User: The target is a peptidase C1A papain C-terminal domain-containing protein from Rotaria.

Target sequence: MPVHIGEKLYKRAPTNDEVALKTLLRKHGPMFIAFNVGNQKSASSLQIDISKIFNSYSSGIFDVPGCNERPLQNHAMLLVGYGHDKITGLDYWKVKNSWSTRWGENGFIRIRRGVNMGGIATNAYYIGSLSLS

Starting minibinder: MSKLEKKFDKFLEEKFEELEDLLKNRKLSKKERKEEVRKRAKALEDFIRLVAKNSKNPKYKRKLKSLAEALKWKIRFLLENL

Modelled complex:
């Protein structure tokens, strides 16, 4: 993610720390994250499978075994919220994708929270200004 | 980065600080702060997207588009939680 525009504007979240990620989101609002969306052209069957599942995602909580194993983090998205789903019993992150409102849940994806799914906390950034005290 | 890009980055930092000061301005009512921030942030978002559209540097264009989107959602977040 980090391009050198406005270096004072962007700060890095502690690596792989979803507790810190939640705290920073609550204070600073939306955060840039990098995520493993797989790779259709990879030699890895796991990366191919991840890409098929992510590309066809339509609803629910994204919870793909192996997606957090040495994640590729090949797609930037905007982390905008979090929650808990009583039906599945899973905590989740609410993330905005840039592909279309027809993809996922009106352009959003809910991603299982607590297991660093897809490397969601590995390369996260936030804007330090315009924040709640 | 080019000299123009560096100047625009400084402009953006100053505008973010101005919005922050406006949000904290206790001489205005809560309603007045929210409305003025909403208006100015929208204008800033539109301006960032315009500069991105005209940028000849693909990396900078992508950064500005991403920043414009983040600003949109960040202001929405702030106004909902004030």
């Amino acid at each position: 993610m980090p391009v050198h525009i406005g270096e004072k504007l962007y700060k890095r979240a502690p690596t792989n720390d979803e507790v810190a990620l939640k705290t920073l989101l609550r204070k600073h609002g939306p955060m840039f994250i990098a995520f493993n969306v797989g790779n259709q052209k990879s030699a890895s069957s796991l990366q191919i499978d991840i890409s098929k599942i992510f590309n066809s995602y339509s609803s629910g909580i994204f919870d793909v075994p192996g997606c957090n194993e040495r994640p590729l983090q090949n797609h930037a998205m905007l982390l905008v919220g979090y929650g808990h789903d009583k039906i599945t019993g899973l905590d989740y992150w609410k993330v905005k994708n840039s592909w279309s409102t027809r993809w996922g849940e009106n352009g959003f994806i809910r991603i299982r929270r607590g297991v660093n799914m897809g490397g969601i906390a590995t390369n996260a950034y936030y804007i330090g200004s315009l924040s709640l005290s | 980065m080019s000299k123009l890009e560096k100047k625009f980055d400084k402009f953006l930092e100053e505008k973010f600080e101005e919005l922050e000061d406006l949000l904290k301005n206790r001489k205005l009512s809560k309603k007045e702060r929210k409305e003025e921030v909403r208006k100015r942030a929208k204008a800033l978002e539109d301006f960032i997207r315009l500069v991105a559209k005209n940028s000849k540097n693909p990396k900078y264009k992508r950064k500005l588009k991403s920043l414009a989107e983040a600003l949109k959602w960040k202001i929405r977040f702030l106004l909902e939680n004030l």

Advisor: All structures and binding effects here are model predictions, so experiments might show something different.

User: Does glutamine in place of the binder's Glu20 enhance affinity?

Advisor: Yes, predicted affinity is enhanced, and this variant becomes the parent. The helix 1 side chain still touches target Leu130, but its backbone hydrogen bond moves from there to Ser131. A neutral amide can both donate and accept, which may suit exposed backbone better than an acid.

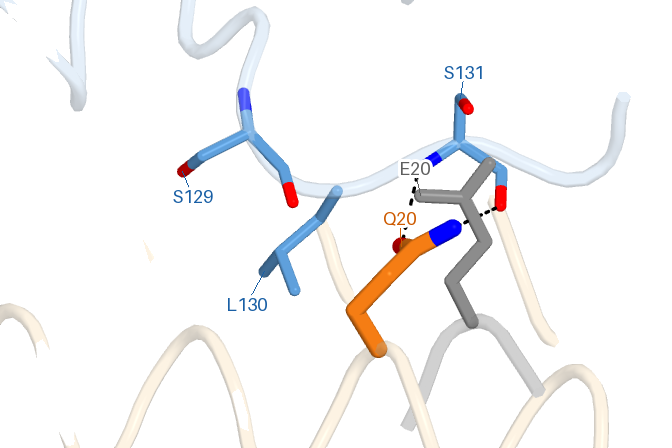
Glutamine in place of Glu20 near target Leu130 and Ser131, with the old side chain gray, the new orange and the target blue. Dashes in these pictures mark polar contacts in a single prediction; the text follows the consensus of the predictions, so the two can differ.

User: Do threonines in place of Lys63 and Glu69, leucine in place of Ile75 and phenylalanine in place of Leu78 make a weaker binder?

Advisor: Yes, far weaker in the prediction, with no reliable placement on the target. In the parent's helix 3, Lys63 touches target Ile5, Glu69 pairs with target Lys96, and Leu78 rests on target residues 130 to 132. No single mutation can be blamed.

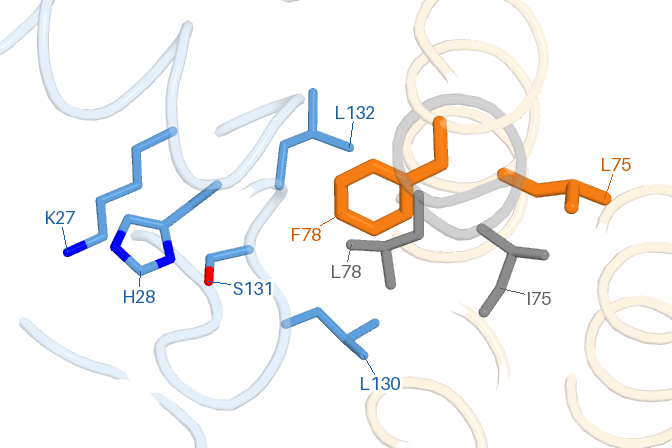
Phenylalanine and leucine in place of Leu78 and Ile75, near target Leu130 to Leu132.

User: Would I regret ordering isoleucine in place of Glu13, leucines in place of Lys24 and Phe77, and glutamate in place of Leu67?

Advisor: Probably; predicted binding gets far worse, and the docking is uncertain. The parent's Leu67 meets target Tyr10 and its Phe77 covers target Lys27 to Pro30, so adding charge at one or losing the ring at the other could contribute.

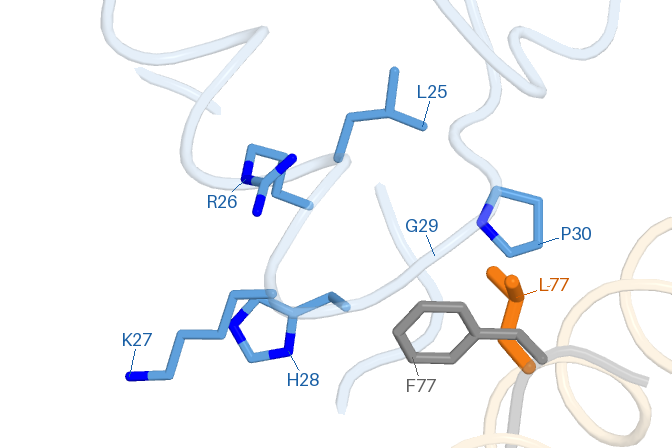
Leucine in place of Phe77, overlaid on the parent's pose beside target Lys27 to Pro30.

User: How do you rate asparagine in place of Gln20, lysine in place of Asp21, alanine in place of Trp73 and tryptophan in place of Phe77?

Advisor: Negative for predicted affinity. Positions 20 and 77 keep their partners, and 21 has no stable ones. Trp73 spans target Pro30, Leu78, Val80, Lys96 and Phe108, whereas alanine reaches only Pro30, making it the main suspect.

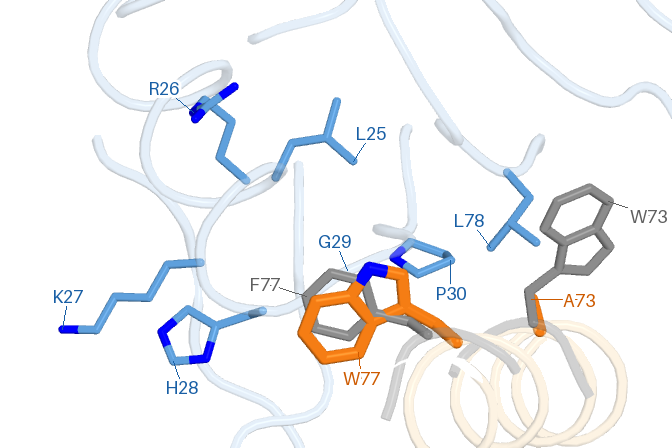
Alanine and tryptophan in place of Trp73 and Phe77, near target Lys27 to Pro30 and Leu78.

User: Is the target predicted to be bound less tightly with just isoleucine in place of Trp73?

Advisor: Yes, less tightly, as modelled. Isoleucine also reaches only target Pro30. Being hydrophobic is apparently not enough; this patch seems to need the broad indole ring.

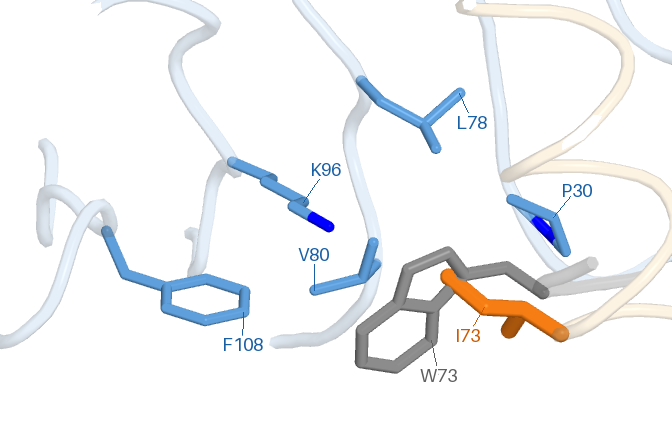
Isoleucine in place of Trp73, with target Pro30, Leu78, Val80, Lys96 and Phe108.

User: Could proline in place of Ala70 weaken the interaction?

Advisor: Yes, it is predicted to. Proline keeps alanine's contact with target Phe32 and adds target Leu78, but it lacks the backbone hydrogen a helix needs and probably strains helix 3.

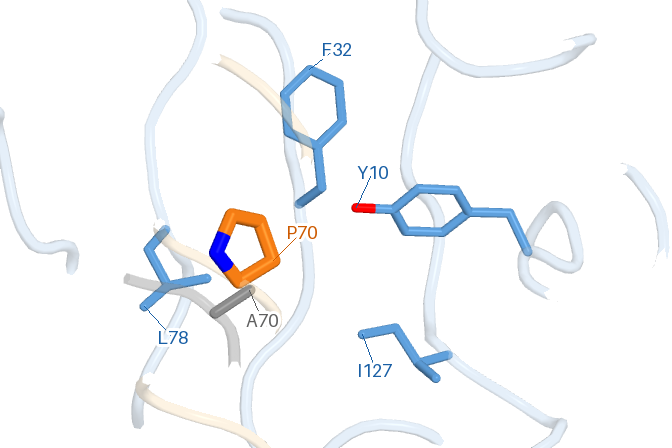
Proline in place of Ala70, near target Phe32 and Leu78.

User: Does proline in place of Glu69 enhance affinity over the parent?

Advisor: No, computed affinity is diminished. The salt bridge to target Lys96 disappears, and proline only grazes target Leu78. The binder's Lys74 and Phe77 also lose some packing, so helix distortion may matter more than the missing charge.

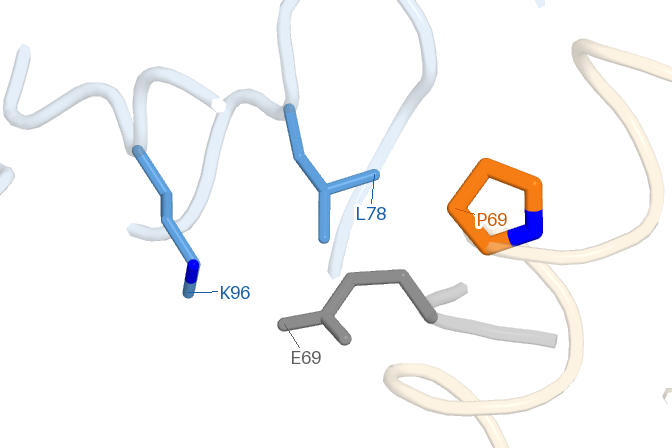
Proline in place of Glu69, with target Leu78 and Lys96.

User: Do lysine in place of Ile75 and histidine in place of Phe77 make a weaker binder?

Advisor: Yes, weaker by prediction. Histidine hydrogen bonds to the target's Lys27 backbone but no longer covers Pro30, and lysine gives up isoleucine's faint touch on target Leu130. The smaller, more polar ring may fit poorly, though either mutation could be responsible.

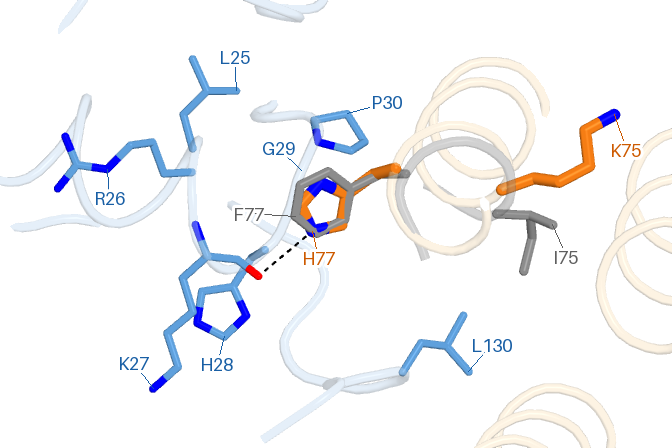
Lysine and histidine in place of Ile75 and Phe77, with target Lys27 to Pro30 and Leu130.

User: Is alanine in place of Leu12 something I'd regret ordering?

Advisor: Probably; modelled binding gets worse. Neither residue holds a lasting target contact, yet the binder's Glu13 loses target Leu9 and its Phe16 loses target Ile127. Leucine may help seat helix 1.

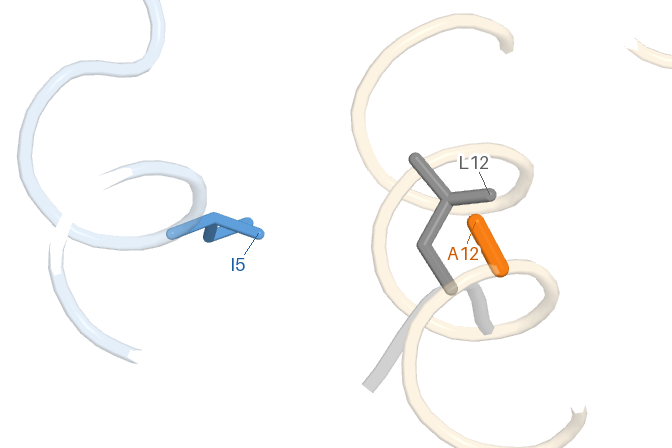
Alanine in place of Leu12, with target Ile5.

User: Rate tyrosine in place of Phe77 as positive, negative or null.

Advisor: Strongly negative in the prediction, with no dependable bound arrangement. Phenylalanine lies against target Lys27 to Pro30. The added hydroxyl might clash or be buried without a partner, but the contacts cannot settle that.

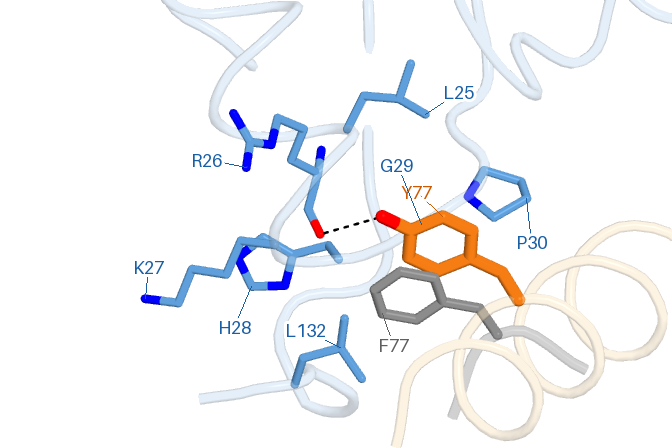
Tyrosine in place of Phe77, near target Leu25 to Pro30 and Leu132.

User: Is the target expected to be bound less tightly with arginine in place of Lys24, isoleucine in place of Ser66, leucine in place of Ala70 and tryptophan in place of Phe77?

Advisor: No, far more tightly by prediction, making this the new parent. Serine scarcely reached the target and alanine met only Phe32. Now Ile66 packs against target Tyr10 and Phe32, and Leu70 against both plus Met31 and Ile127. Arg24 keeps a hydrogen bond to target Ser133, and Trp77 covers target His28 to Pro30. Filling the hydrophobic patch plausibly drives the gain, despite the loss of Glu69's salt bridge, though no mutation is isolated.

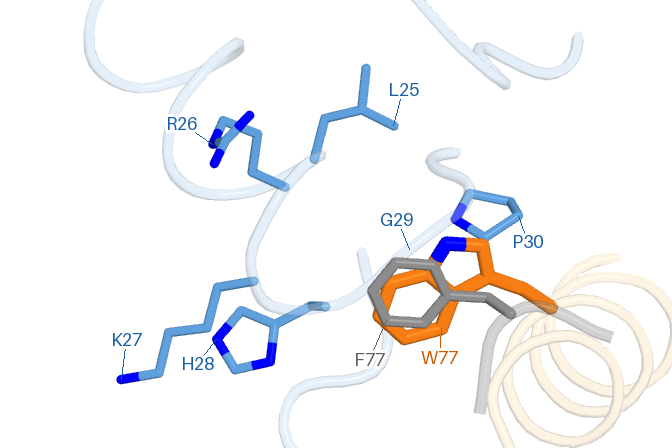
Tryptophan in place of Phe77, beside target Leu25 to Pro30.

User: Could methionines in place of Leu23 and Leu70, phenylalanine in place of Leu67 and tyrosine in place of Leu82 weaken the interaction?

Advisor: Yes, the model expects so. Phe67 adds target Ile5, but Met70 trades target Tyr10 for Pro30 and Leu78, Tyr82 loosens from target Leu132, and position 23 stays marginal. The binder's Gln20 also loses its bond to target Ser131, hinting at a shifted fit.

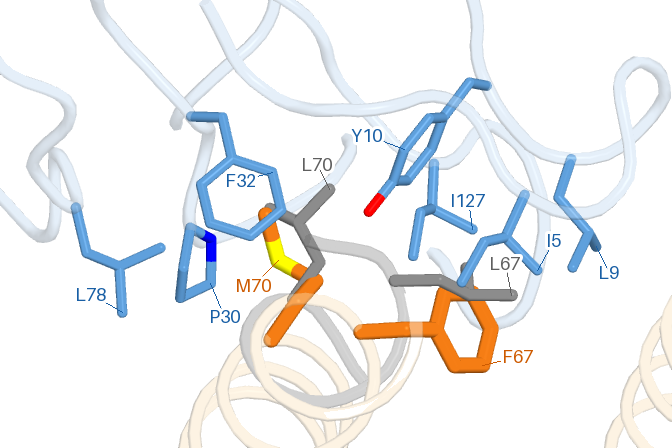
Phenylalanine and methionine in place of Leu67 and Leu70, near target Leu9, Tyr10 and Phe32.

User: Do aspartate in place of Phe16 and isoleucine in place of Leu71 enhance affinity?

Advisor: No, predicted affinity is diminished. Aspartate hydrogen bonds to target Ser129 but gives up phenylalanine's packing on Ile127 and Leu130, while position 71 loses only glancing contacts. A charge probably suits that greasy surface poorly.

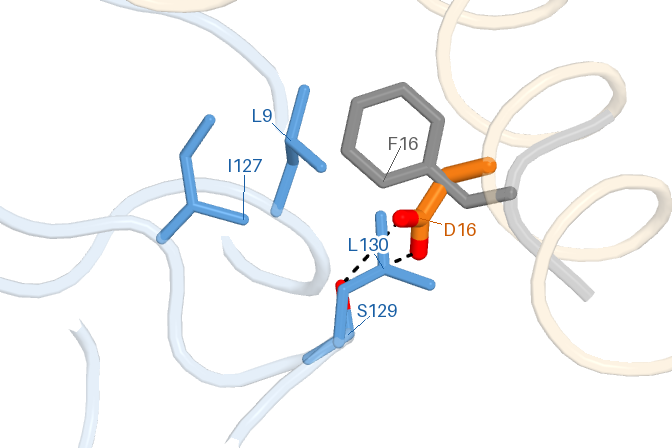
Aspartate in place of Phe16, with target Leu9, Ile127, Ser129 and Leu130.

User: Do methionine in place of Arg62 and valine in place of Ile66 make a weaker binder?

Advisor: No, modelled binding is about the same, and the parent stays. Position 62 remains off the interface, and valine, branched like isoleucine, still meets target Tyr10 and Phe32.

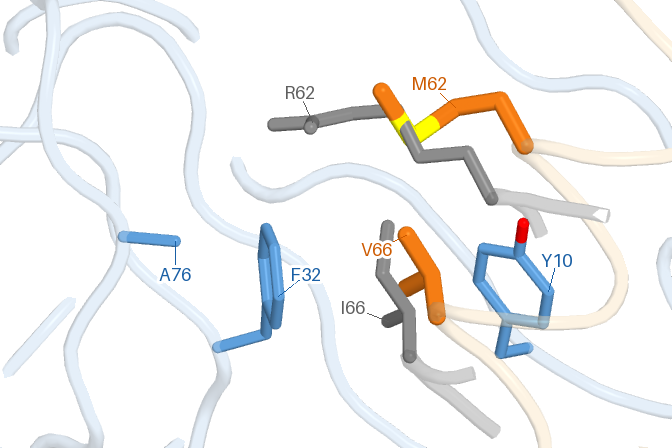
Methionine and valine in place of Arg62 and Ile66, with target Tyr10 and Phe32.

User: Would I regret ordering methionine in place of Phe16 and threonine in place of Glu69?

Advisor: No, predicted binding improves, and this becomes the parent. Methionine lets go of target Leu9 but keeps Ile127 and Leu130. Threonine packs against target Phe32, where glutamate only brushed target Leu78, and the binder's Ile66 gains target Tyr125. Either mutation could account for the improvement.

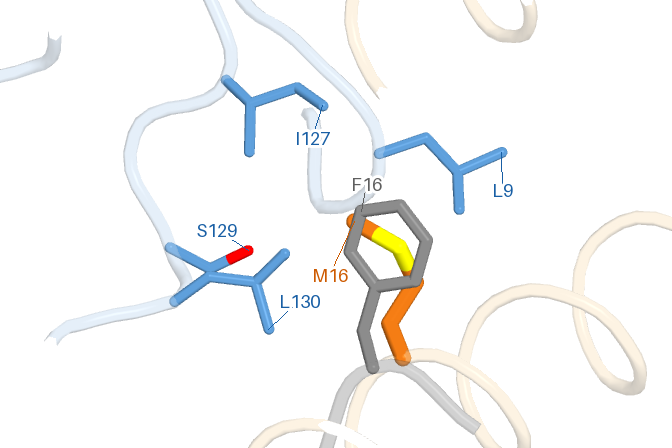
Methionine in place of Phe16, with target Leu9, Ile127, Ser129 and Leu130.

User: How does tryptophan in place of Lys63 rate for affinity?

Advisor: Negative, the prediction suggests. Tryptophan keeps the contacts with target Tyr10 and adds Ile5, but forfeits lysine's salt bridge to target Glu7. The charge pair seems worth more than the extra packing.

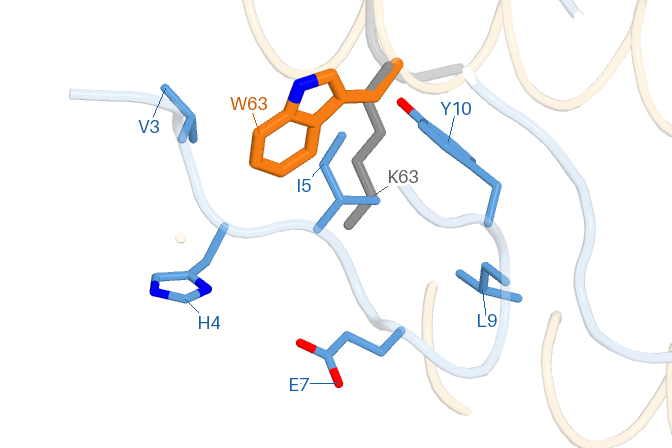
Tryptophan in place of Lys63, near target Ile5, Glu7 and Tyr10.

User: Is the target predicted to be bound less tightly with leucine in place of Gln20?

Advisor: Yes, less tightly, as computed. Leucine still touches target Leu130 but cannot make the hydrogen bonds this parent's glutamine forms to the Leu130 and Ser131 backbone, which likely explains the drop.

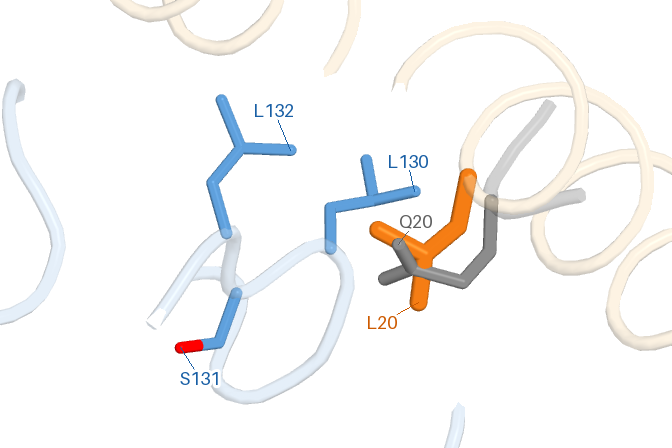
Leucine in place of Gln20, beside target Leu130 to Leu132.

User: Could arginine in place of Met16 weaken the interaction?

Advisor: Yes, weakening is predicted. Arginine reaches target Leu9 and hydrogen bonds to the Ser129 backbone, but loses Ile127. As with aspartate, a polar bond seems a poor exchange for hydrophobic cover.

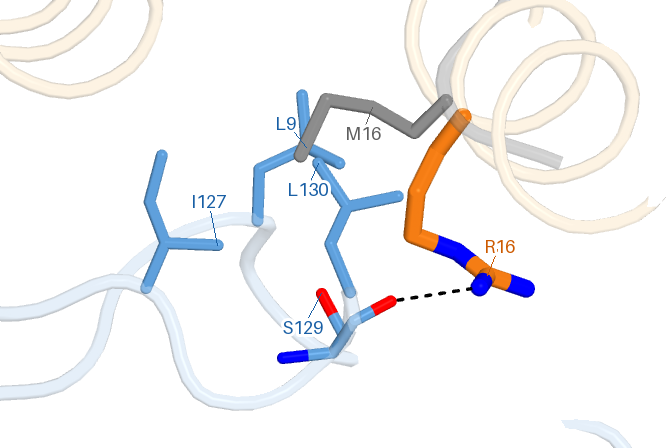
Arginine in place of Met16, with target Leu9, Ile127, Ser129 and Leu130.

User: Which design is best overall?

Advisor: The parent carrying Met16, Gln20, Arg24, Ile66, Thr69, Leu70 and Trp77, which is predicted to bind far better than the start.

Its sequence: MSKLEKKFDKFLEEKMEELQDLLRNRKLSKKERKEEVRKRAKALEDFIRLVAKNSKNPKYKRKLKILATLLKWKIRWLLENL

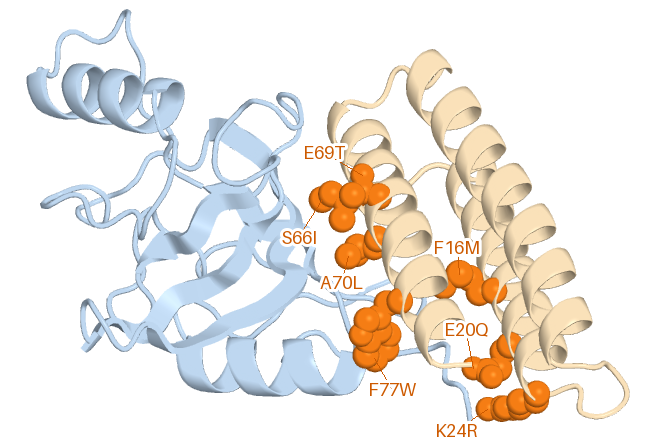
The final complex, with the target pale blue, the binder pale orange and the changed side chains as orange spheres.

User: What does this target want from a binder?

Advisor: The predictions favor a hydrophobic face on helix 3: isoleucine or valine at 66 and leucine at 70 against target Tyr10 and Phe32, tryptophan at 73 across target Pro30 and Leu78, and tryptophan or phenylalanine at 77 over target His28 to Pro30. The binder's Leu67, Thr69 and Leu78 extend that face. On helix 1, they favor leucine at 12 and a nonpolar residue such as methionine at 16, covering target Ile127 and Leu130.

The preferred polar anchors are Gln20, bonding to the target backbone at Leu130 and Ser131, and Lys63, pairing with target Glu7. Lys74, never varied, bonds to the target backbone at His28, Ile127, Ser129 and Leu130.

The predictions argue against proline at 69 or 70, smaller residues at 12 or 73, tyrosine at 77, charge at 16, and trading the polar anchors at 20 and 63 for hydrophobic bulk.